The starting design was an 83-residue minibinder that rested two helices against a haloacid dehalogenase from Bacillota. All effects on binding, and all structures, were computed rather than measured.

Target sequence: MTVPFAILFDMDGTLLQTEKLSTPAFIRTFDQLRQKGLWQGETPDERELINVLGMTIEQIWDKLLPGASEEAIRSADAFLLDNEIQLLKERVTELYPDVKSTLEKLHEKGVALFVASNGQEEYIDAICQAYELKPLMTDLYSAGRFRTHSKNDLVAKLLSDYKIGQAIMVGDRHSDVEAGKTNGLFTIGCDFGFAKPGELDGADVIITSFSQLLNHLPAIDTNKQEQA

Starting binder sequence: MTEEQREFLELLAKAVIAIDAEIAEYAARAGDPEKRKLAAAARRRRATVVWMLAFAKSEFPDDSELFERLERETGLDGEGLNQ

A model of the two together, with the target as the first chain:
């Protein structure tokens, strides 16, 4: 079997409306840290919490818990993950409009679909289970799974592991655009209303709704045959 | 072909033109190893777009006038979207 064509998607802010999940997850996490005496500061405001979305977990705590003890960071990791999983079960958020149906149509056309995320492996797995995305995905790549420190390296590893011939990178943050361009991928930026000026500079195409992805690729019909 | 599909193909053609400008810029500085890497990456992006245009041409045989125009605008009429 070959992978003649693939699309690599970020998760947070691209497929999932992560802002609706992450704000309550962080609020619960900071409450828990204070209840345990592991942190004395206030919960960061909503803008600050939204601004860290898409960073690796280490980067997030460097910003939100400056100077925290090793125990506090370890507890924050555990609390945040548990809260995110619980909030997913509570259905506090959804995929962006038309995400699932668009991915289903691309899958039916034989396009190999991947997630490439700076998130934790268990978090990405929980999302894909909650929204039944796993049957549509060839694989789920994450910084937590492979301990990469840049999306550039994560994407490079994905392309190498699967010997992908041609691919498109799809994402909503500068790190997605840079990862696509550095790896020689055609790059689609997602501006669903919250991109900062310059965030998507360098993207080859910008879309403003996810279903535009299919409209931007309606003529692509790759081999749907898979080796048994 | 729908209007949305036509608009997409025109965006792809604009992307070829923009990528070719990037390649030309990087090639002017080919003594710089970083520019050589950027040129190679841009050529891979170009190959993907050309492949998508070739696929579209095969899927829309009744729209030859559009593809002839896009090929002329991008300089692909010598390279062929005949795959």

On the binder's first helix, Phe8 lay against target residues 215 to 218. Leu12, together with Thr48, Val49 and Met52 of the second helix, surrounded the target's Phe186. Binder Arg45 and Glu22 formed salt bridges with target Asp204 and Lys181, respectively. Each variant was compared with the template, the best design up to that point.

## Variant 1: positions 8 and 45

Phe8Leu with Arg45Leu came out far behind in the prediction, with no reliable pose. Arg45 had paired with the target's Asp204, which leucine cannot do, and a smaller residue replaced the ring lying on target Asn215 and His216. Either loss could have mattered.

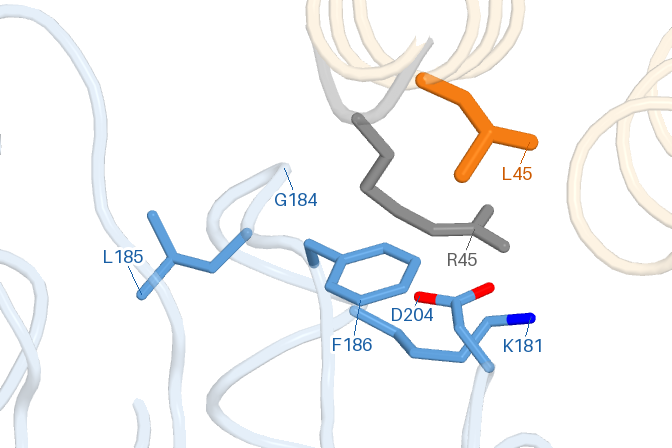
Arg45Leu overlaid on the template's pose near target Lys181 and Asp204, with the old side chain gray, the new one orange and target residues blue. Here and below, any dashes link polar atoms that lie close in one sampled model; some don't hold up in repeat predictions, and the text doesn't count them.

## Variant 2: positions 12, 15 and 45

Leu12Phe, Ala15Gly and Arg45Ala made predicted binding much weaker, and the binder found no convincing placement. Alanine removed the charge facing target Asp204, glycine tends to loosen helices, and phenylalanine added bulk beside target Phe186.

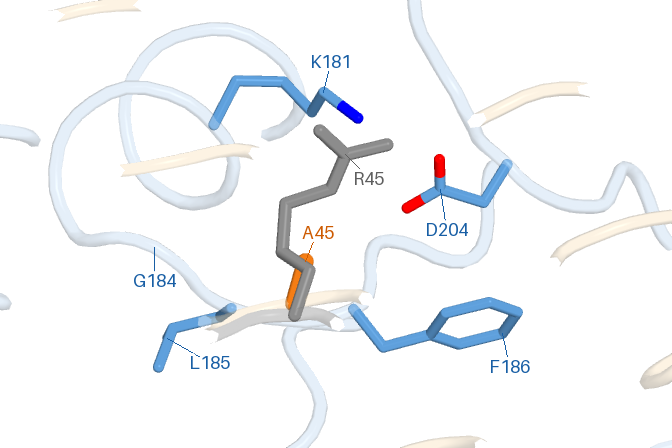
Arg45Ala with target Lys181, Phe186 and Asp204.

## Variant 3: positions 22 and 48

Glu22Lys with Thr48Ile was far inferior by the score and gave no dependable complex. Lysine put a positive charge where glutamate had attracted the target's Lys181, while isoleucine removed a hydroxyl beside target Phe186.

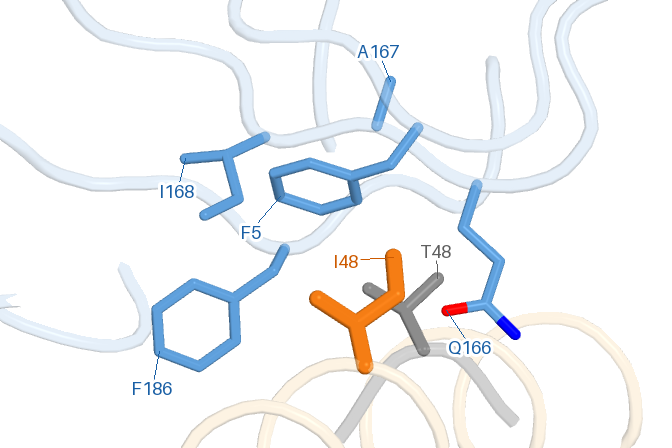
Thr48Ile with target Gln166, Ile168 and Phe186.

## Variant 4: positions 44 and 45

Arg44Glu and Arg45Asn fell far behind in the prediction, leaving the pose uncertain. Both arginines had touched the target's Gly184. Trading two positive charges for a negative one near target Asp204 was plausibly unfavorable.

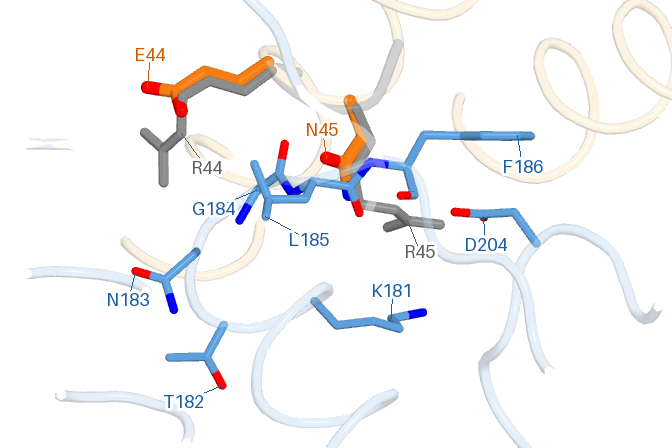
Arg44Glu and Arg45Asn overlaid on the template's pose near target Gly184 and Asp204.

## Variant 5: positions 12 and 45

With Leu12Tyr and Arg45Lys, predicted binding was stronger. Tyrosine kept leucine's contact with target Phe186 and also reached His216, hydrogen-bonding to its backbone. Lysine preserved the salt bridge to target Asp204 and the backbone bond to Gly184, without arginine's closeness to the positive Lys181. Although binder Glu22 lost its salt bridge, this became the template.

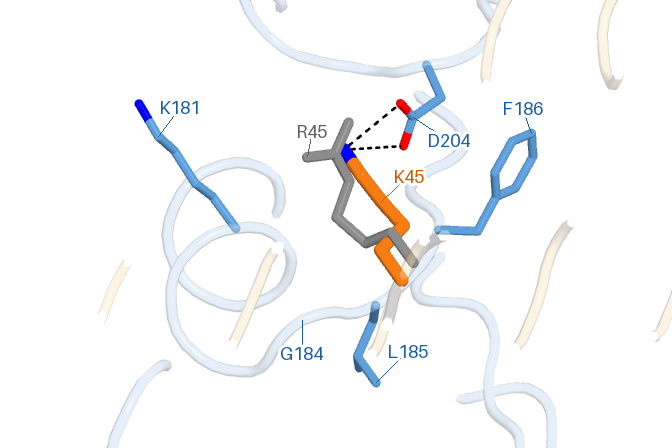
Arg45Lys with target Lys181, Gly184 and Asp204.

## Variant 6: positions 38, 41 and 56

Leu38Pro, Ala41Ser and Ala56Met proved much inferior by the score, with no trustworthy pose. The original residues had made little or no contact with the target, so lost contacts offered no explanation. Proline may have disrupted the second helix.

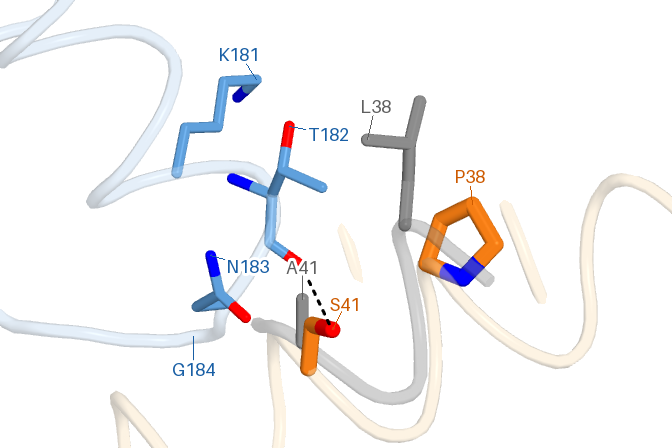
Ala41Ser and Leu38Pro with target residues Lys181 to Gly184.

## Variant 7: positions 12, 45 and 55

Tyr12Leu, Lys45Arg and Phe55Glu came out behind in the prediction. The two reversions gave up the hydrogen bond to target His216 and brought a positive charge back near Lys181. Phe55 had covered target Ala219 to Asp221, whereas glutamate met only Pro218, and the pose shifted.

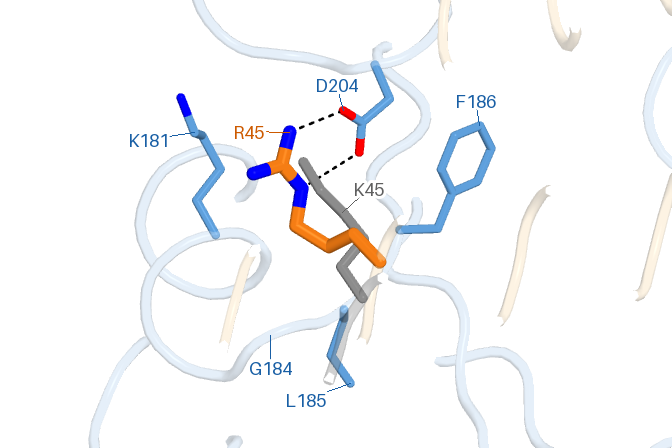
Lys45Arg with target Lys181, Phe186 and Asp204.

## Variant 8: positions 4 and 41

Predicted binding weakened with Glu4Asp and Ala41Val. The shorter aspartate only grazed target Asn215, and valine gained no contact over alanine. Binder Arg44 and Lys45 lost some packing, perhaps because both new residues suit helices less well.

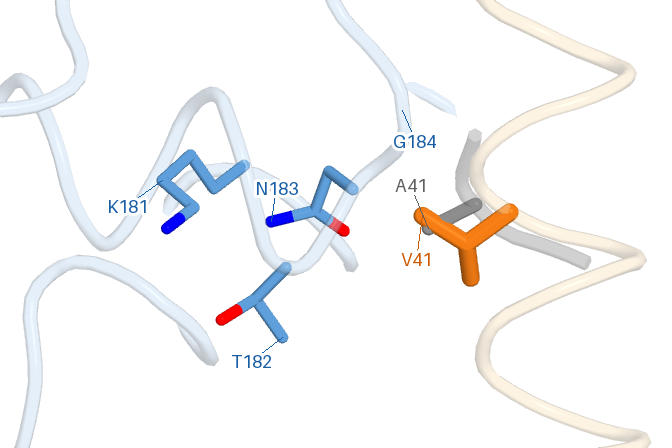
Ala41Val with target residues Lys181 to Gly184.

## Variant 9: positions 51 and 52

Trp51Tyr with Met52Val was inferior by the score. Tyrosine gained a hydrogen bond to target Gln225 but lost Ile220. Methionine had reached target Ile168, Phe186 and Ile220, and the short valine packed firmly against none of them, probably leaving this hydrophobic patch poorly covered.

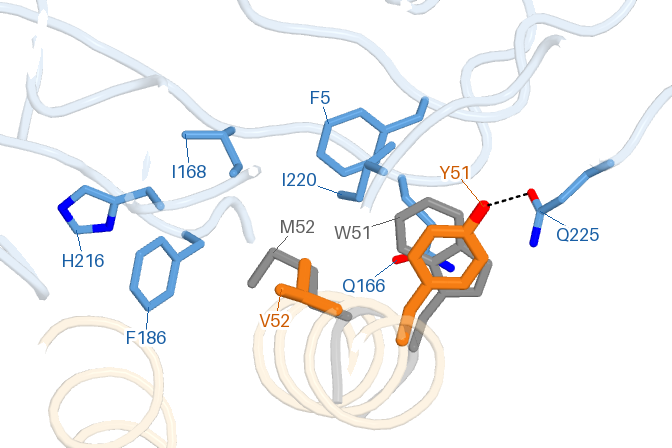
Trp51Tyr and Met52Val with target Ile168, Phe186, Ile220 and Gln225.

## Variant 10: positions 43 and 45

Arg43Lys and Lys45Arg came out about level in the prediction, and the template stayed. Position 43 had no lasting target contact, and arginine at 45 kept the bridge to target Asp204. Either positive residue apparently served, suggesting that Tyr12 had supplied much of the gain in variant 5.

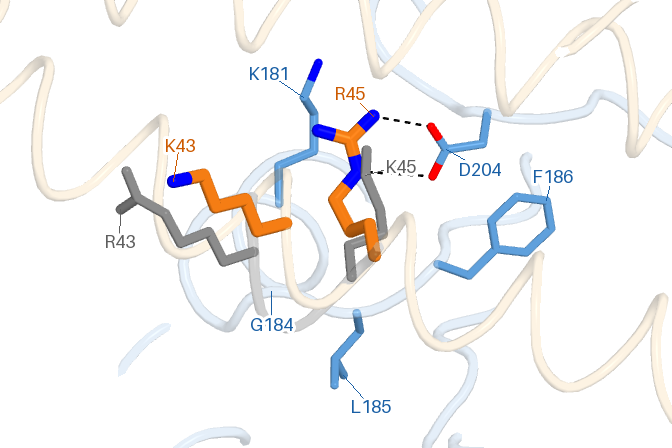
Lys45Arg and Arg43Lys with target Lys181, Gly184 and Asp204.

## Variant 11: positions 26 and 49

Tyr26Phe with Val49Gly left predicted binding far weaker. Tyr26 had only brushed target Lys181, but Val49 had sat against target Phe186, which glycine scarcely reached. Lost packing and a more flexible helix were likely causes, and binder Tyr12 also stopped packing against target His216.

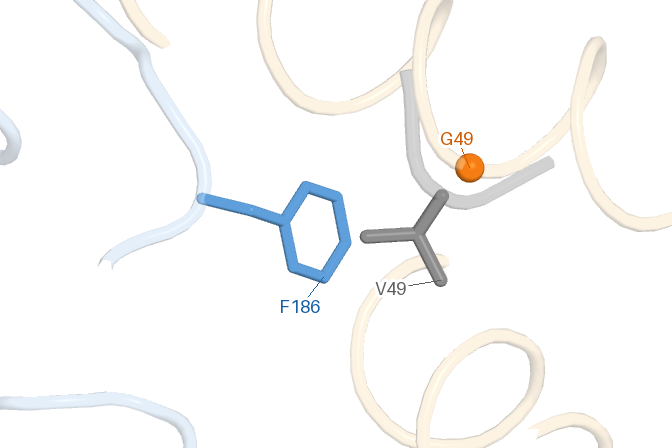
Val49Gly with target Phe186.

## Variant 12: positions 11 and 55

Leu11Thr and Phe55Asn came out ahead in the prediction and were carried forward. Position 11 remained marginal to the interface. Asparagine exchanged the ring's broader packing for hydrogen bonds to target Gln225 and the backbone of Ala219. A small polar group seemed to suit this loop, although binder Tyr12 lost its backbone bond to target His216.

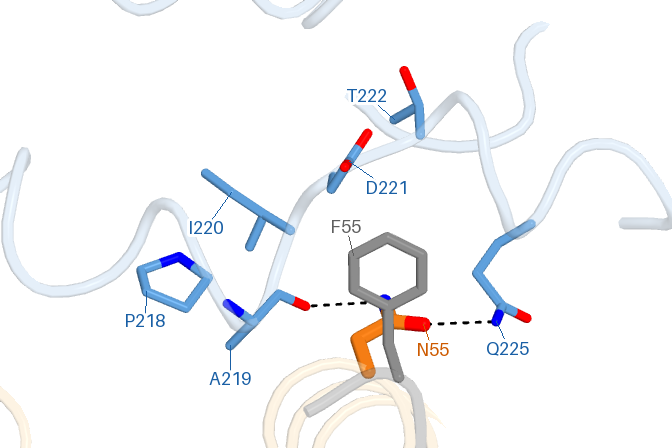
Phe55Asn with target Pro218, Ala219 and Gln225.

## Variant 13: positions 4, 15 and 51

Glu4Leu, Ala15Ile and Trp51Leu together were superior by the score and formed the next template. Leu4 made no steady contact, while Ile15 filled out against target Asp204. Leu51 gave up tryptophan's contacts with target Phe5, Gln166 and Gln225, but settled along Pro218 to Ile220 with a backbone-to-backbone bond to Ala219. Less bulk may have let that loop fit closer, though no change was tested alone.

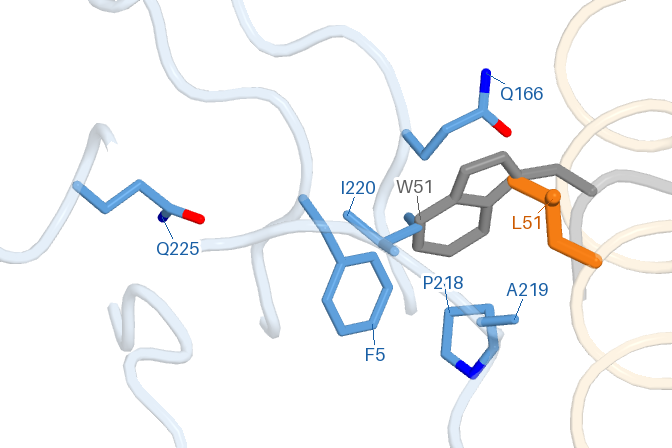
Trp51Leu with target Phe5, Pro218, Ala219 and Ile220.

## Variant 14: positions 44 and 55

Arg44Gln with Asn55Arg gave weaker predicted binding. Glutamine bonded to the target backbone at Gly165 instead of Asn183. Asn55 had by now been bonding to the backbone of target Leu217, and the longer arginine kept only a contact with Ala219. The pose shifted, and binder Leu51 lost its backbone bond too.

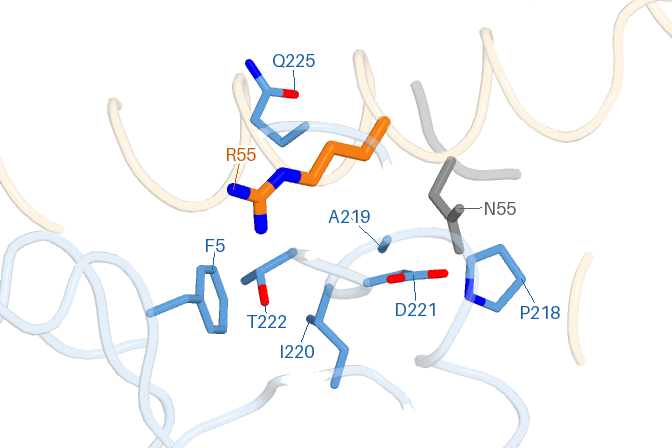
Asn55Arg with target Pro218, Ala219 and Ile220.

## Variant 15: positions 12 and 49

Tyr12Asn and Val49Lys landed far behind in the prediction, without a credible binding position. Both original residues had pressed on the target's Phe186. A short amide and a charged chain were probably poor partners for that ring.

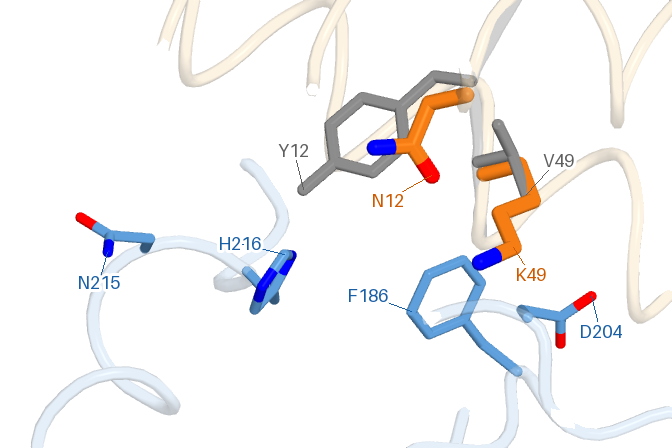
Tyr12Asn and Val49Lys overlaid on the template's pose near target Phe186 and His216.

## Variant 16: positions 12 and 45

By the score, Tyr12Phe with Lys45Met was greatly inferior, and no reliable pose emerged. The shapes were similar, but the polar ends were gone. Tyr12 had hydrogen-bonded to target Asn215 and His216, and Lys45 had paired with Asp204, so the result hinted that shape alone was insufficient.

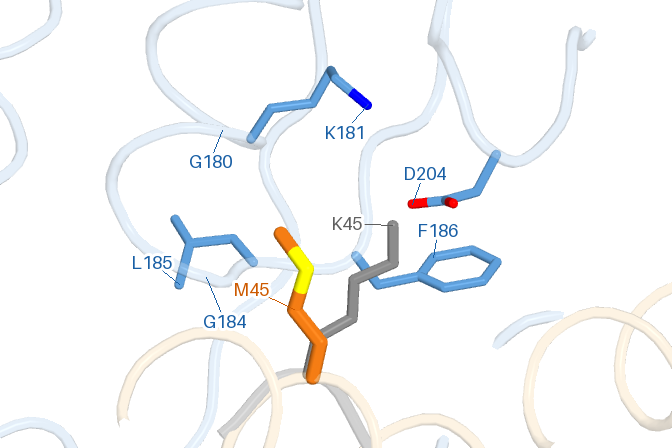
Lys45Met overlaid on the template's pose near target Gly184, Phe186 and Asp204.

## Variant 17: positions 11 and 44

Thr11Phe and Arg44Leu weakened predicted binding greatly. Phenylalanine gained contact with target Val205, and leucine still touched Gly184 but lost arginine's bond to the Asn183 backbone. The binder shifted, giving up contacts from Tyr12, Ile15 and Leu51 that the added bulk apparently could not replace.

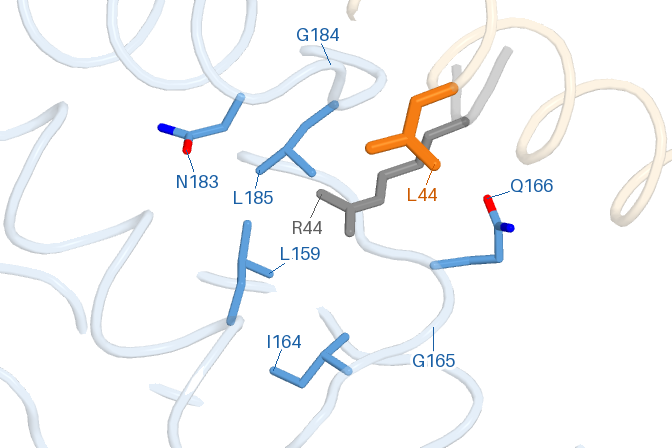
Arg44Leu with target Ile164, Asn183 and Gly184.

## The final design and the target's preferences

The best design was variant 13, which carried Glu4Leu, Leu11Thr, Leu12Tyr, Ala15Ile, Arg45Lys, Trp51Leu and Phe55Asn. Its predicted binding was far stronger than that of the start, with a confidently modelled interface.

Final binder sequence: MTELQREFLETYAKIVIAIDAEIAEYAARAGDPEKRKLAAAARRKRATVVLMLANAKSEFPDDSELFERLERETGLDGEGLNQ

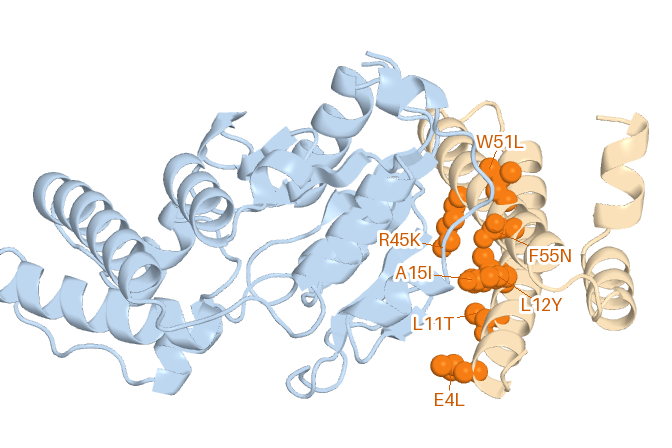
The final complex, with the target pale blue, the binder pale orange and side chains that differ from the start as orange spheres.

Since changes always came in groups, the role of each position remained an inference. The predictions favored hydrophobic cover for the target's Phe186 from binder Val49, a long Met52 and Tyr12, which also offered hydrogen bonds near target His216. They favored lysine or arginine at binder position 45, facing target Asp204; every variant without that charge lost its pose.

Around this core, the predictions favored a compact Leu51 and a small, hydrogen-bonding Asn55 along the target loop from Leu217 to Ile220. Binder Phe8 lay on target His216, Ile15 rested on Asp204, and the polar Arg44 and Thr48 bonded to Asn183 and Gln166. The changes to avoid, by these predictions, were shrinking or charging the residues around target Phe186, removing the positive charges at binder positions 44 and 45, placing a charged residue at 55, and putting glycine or proline into the helices.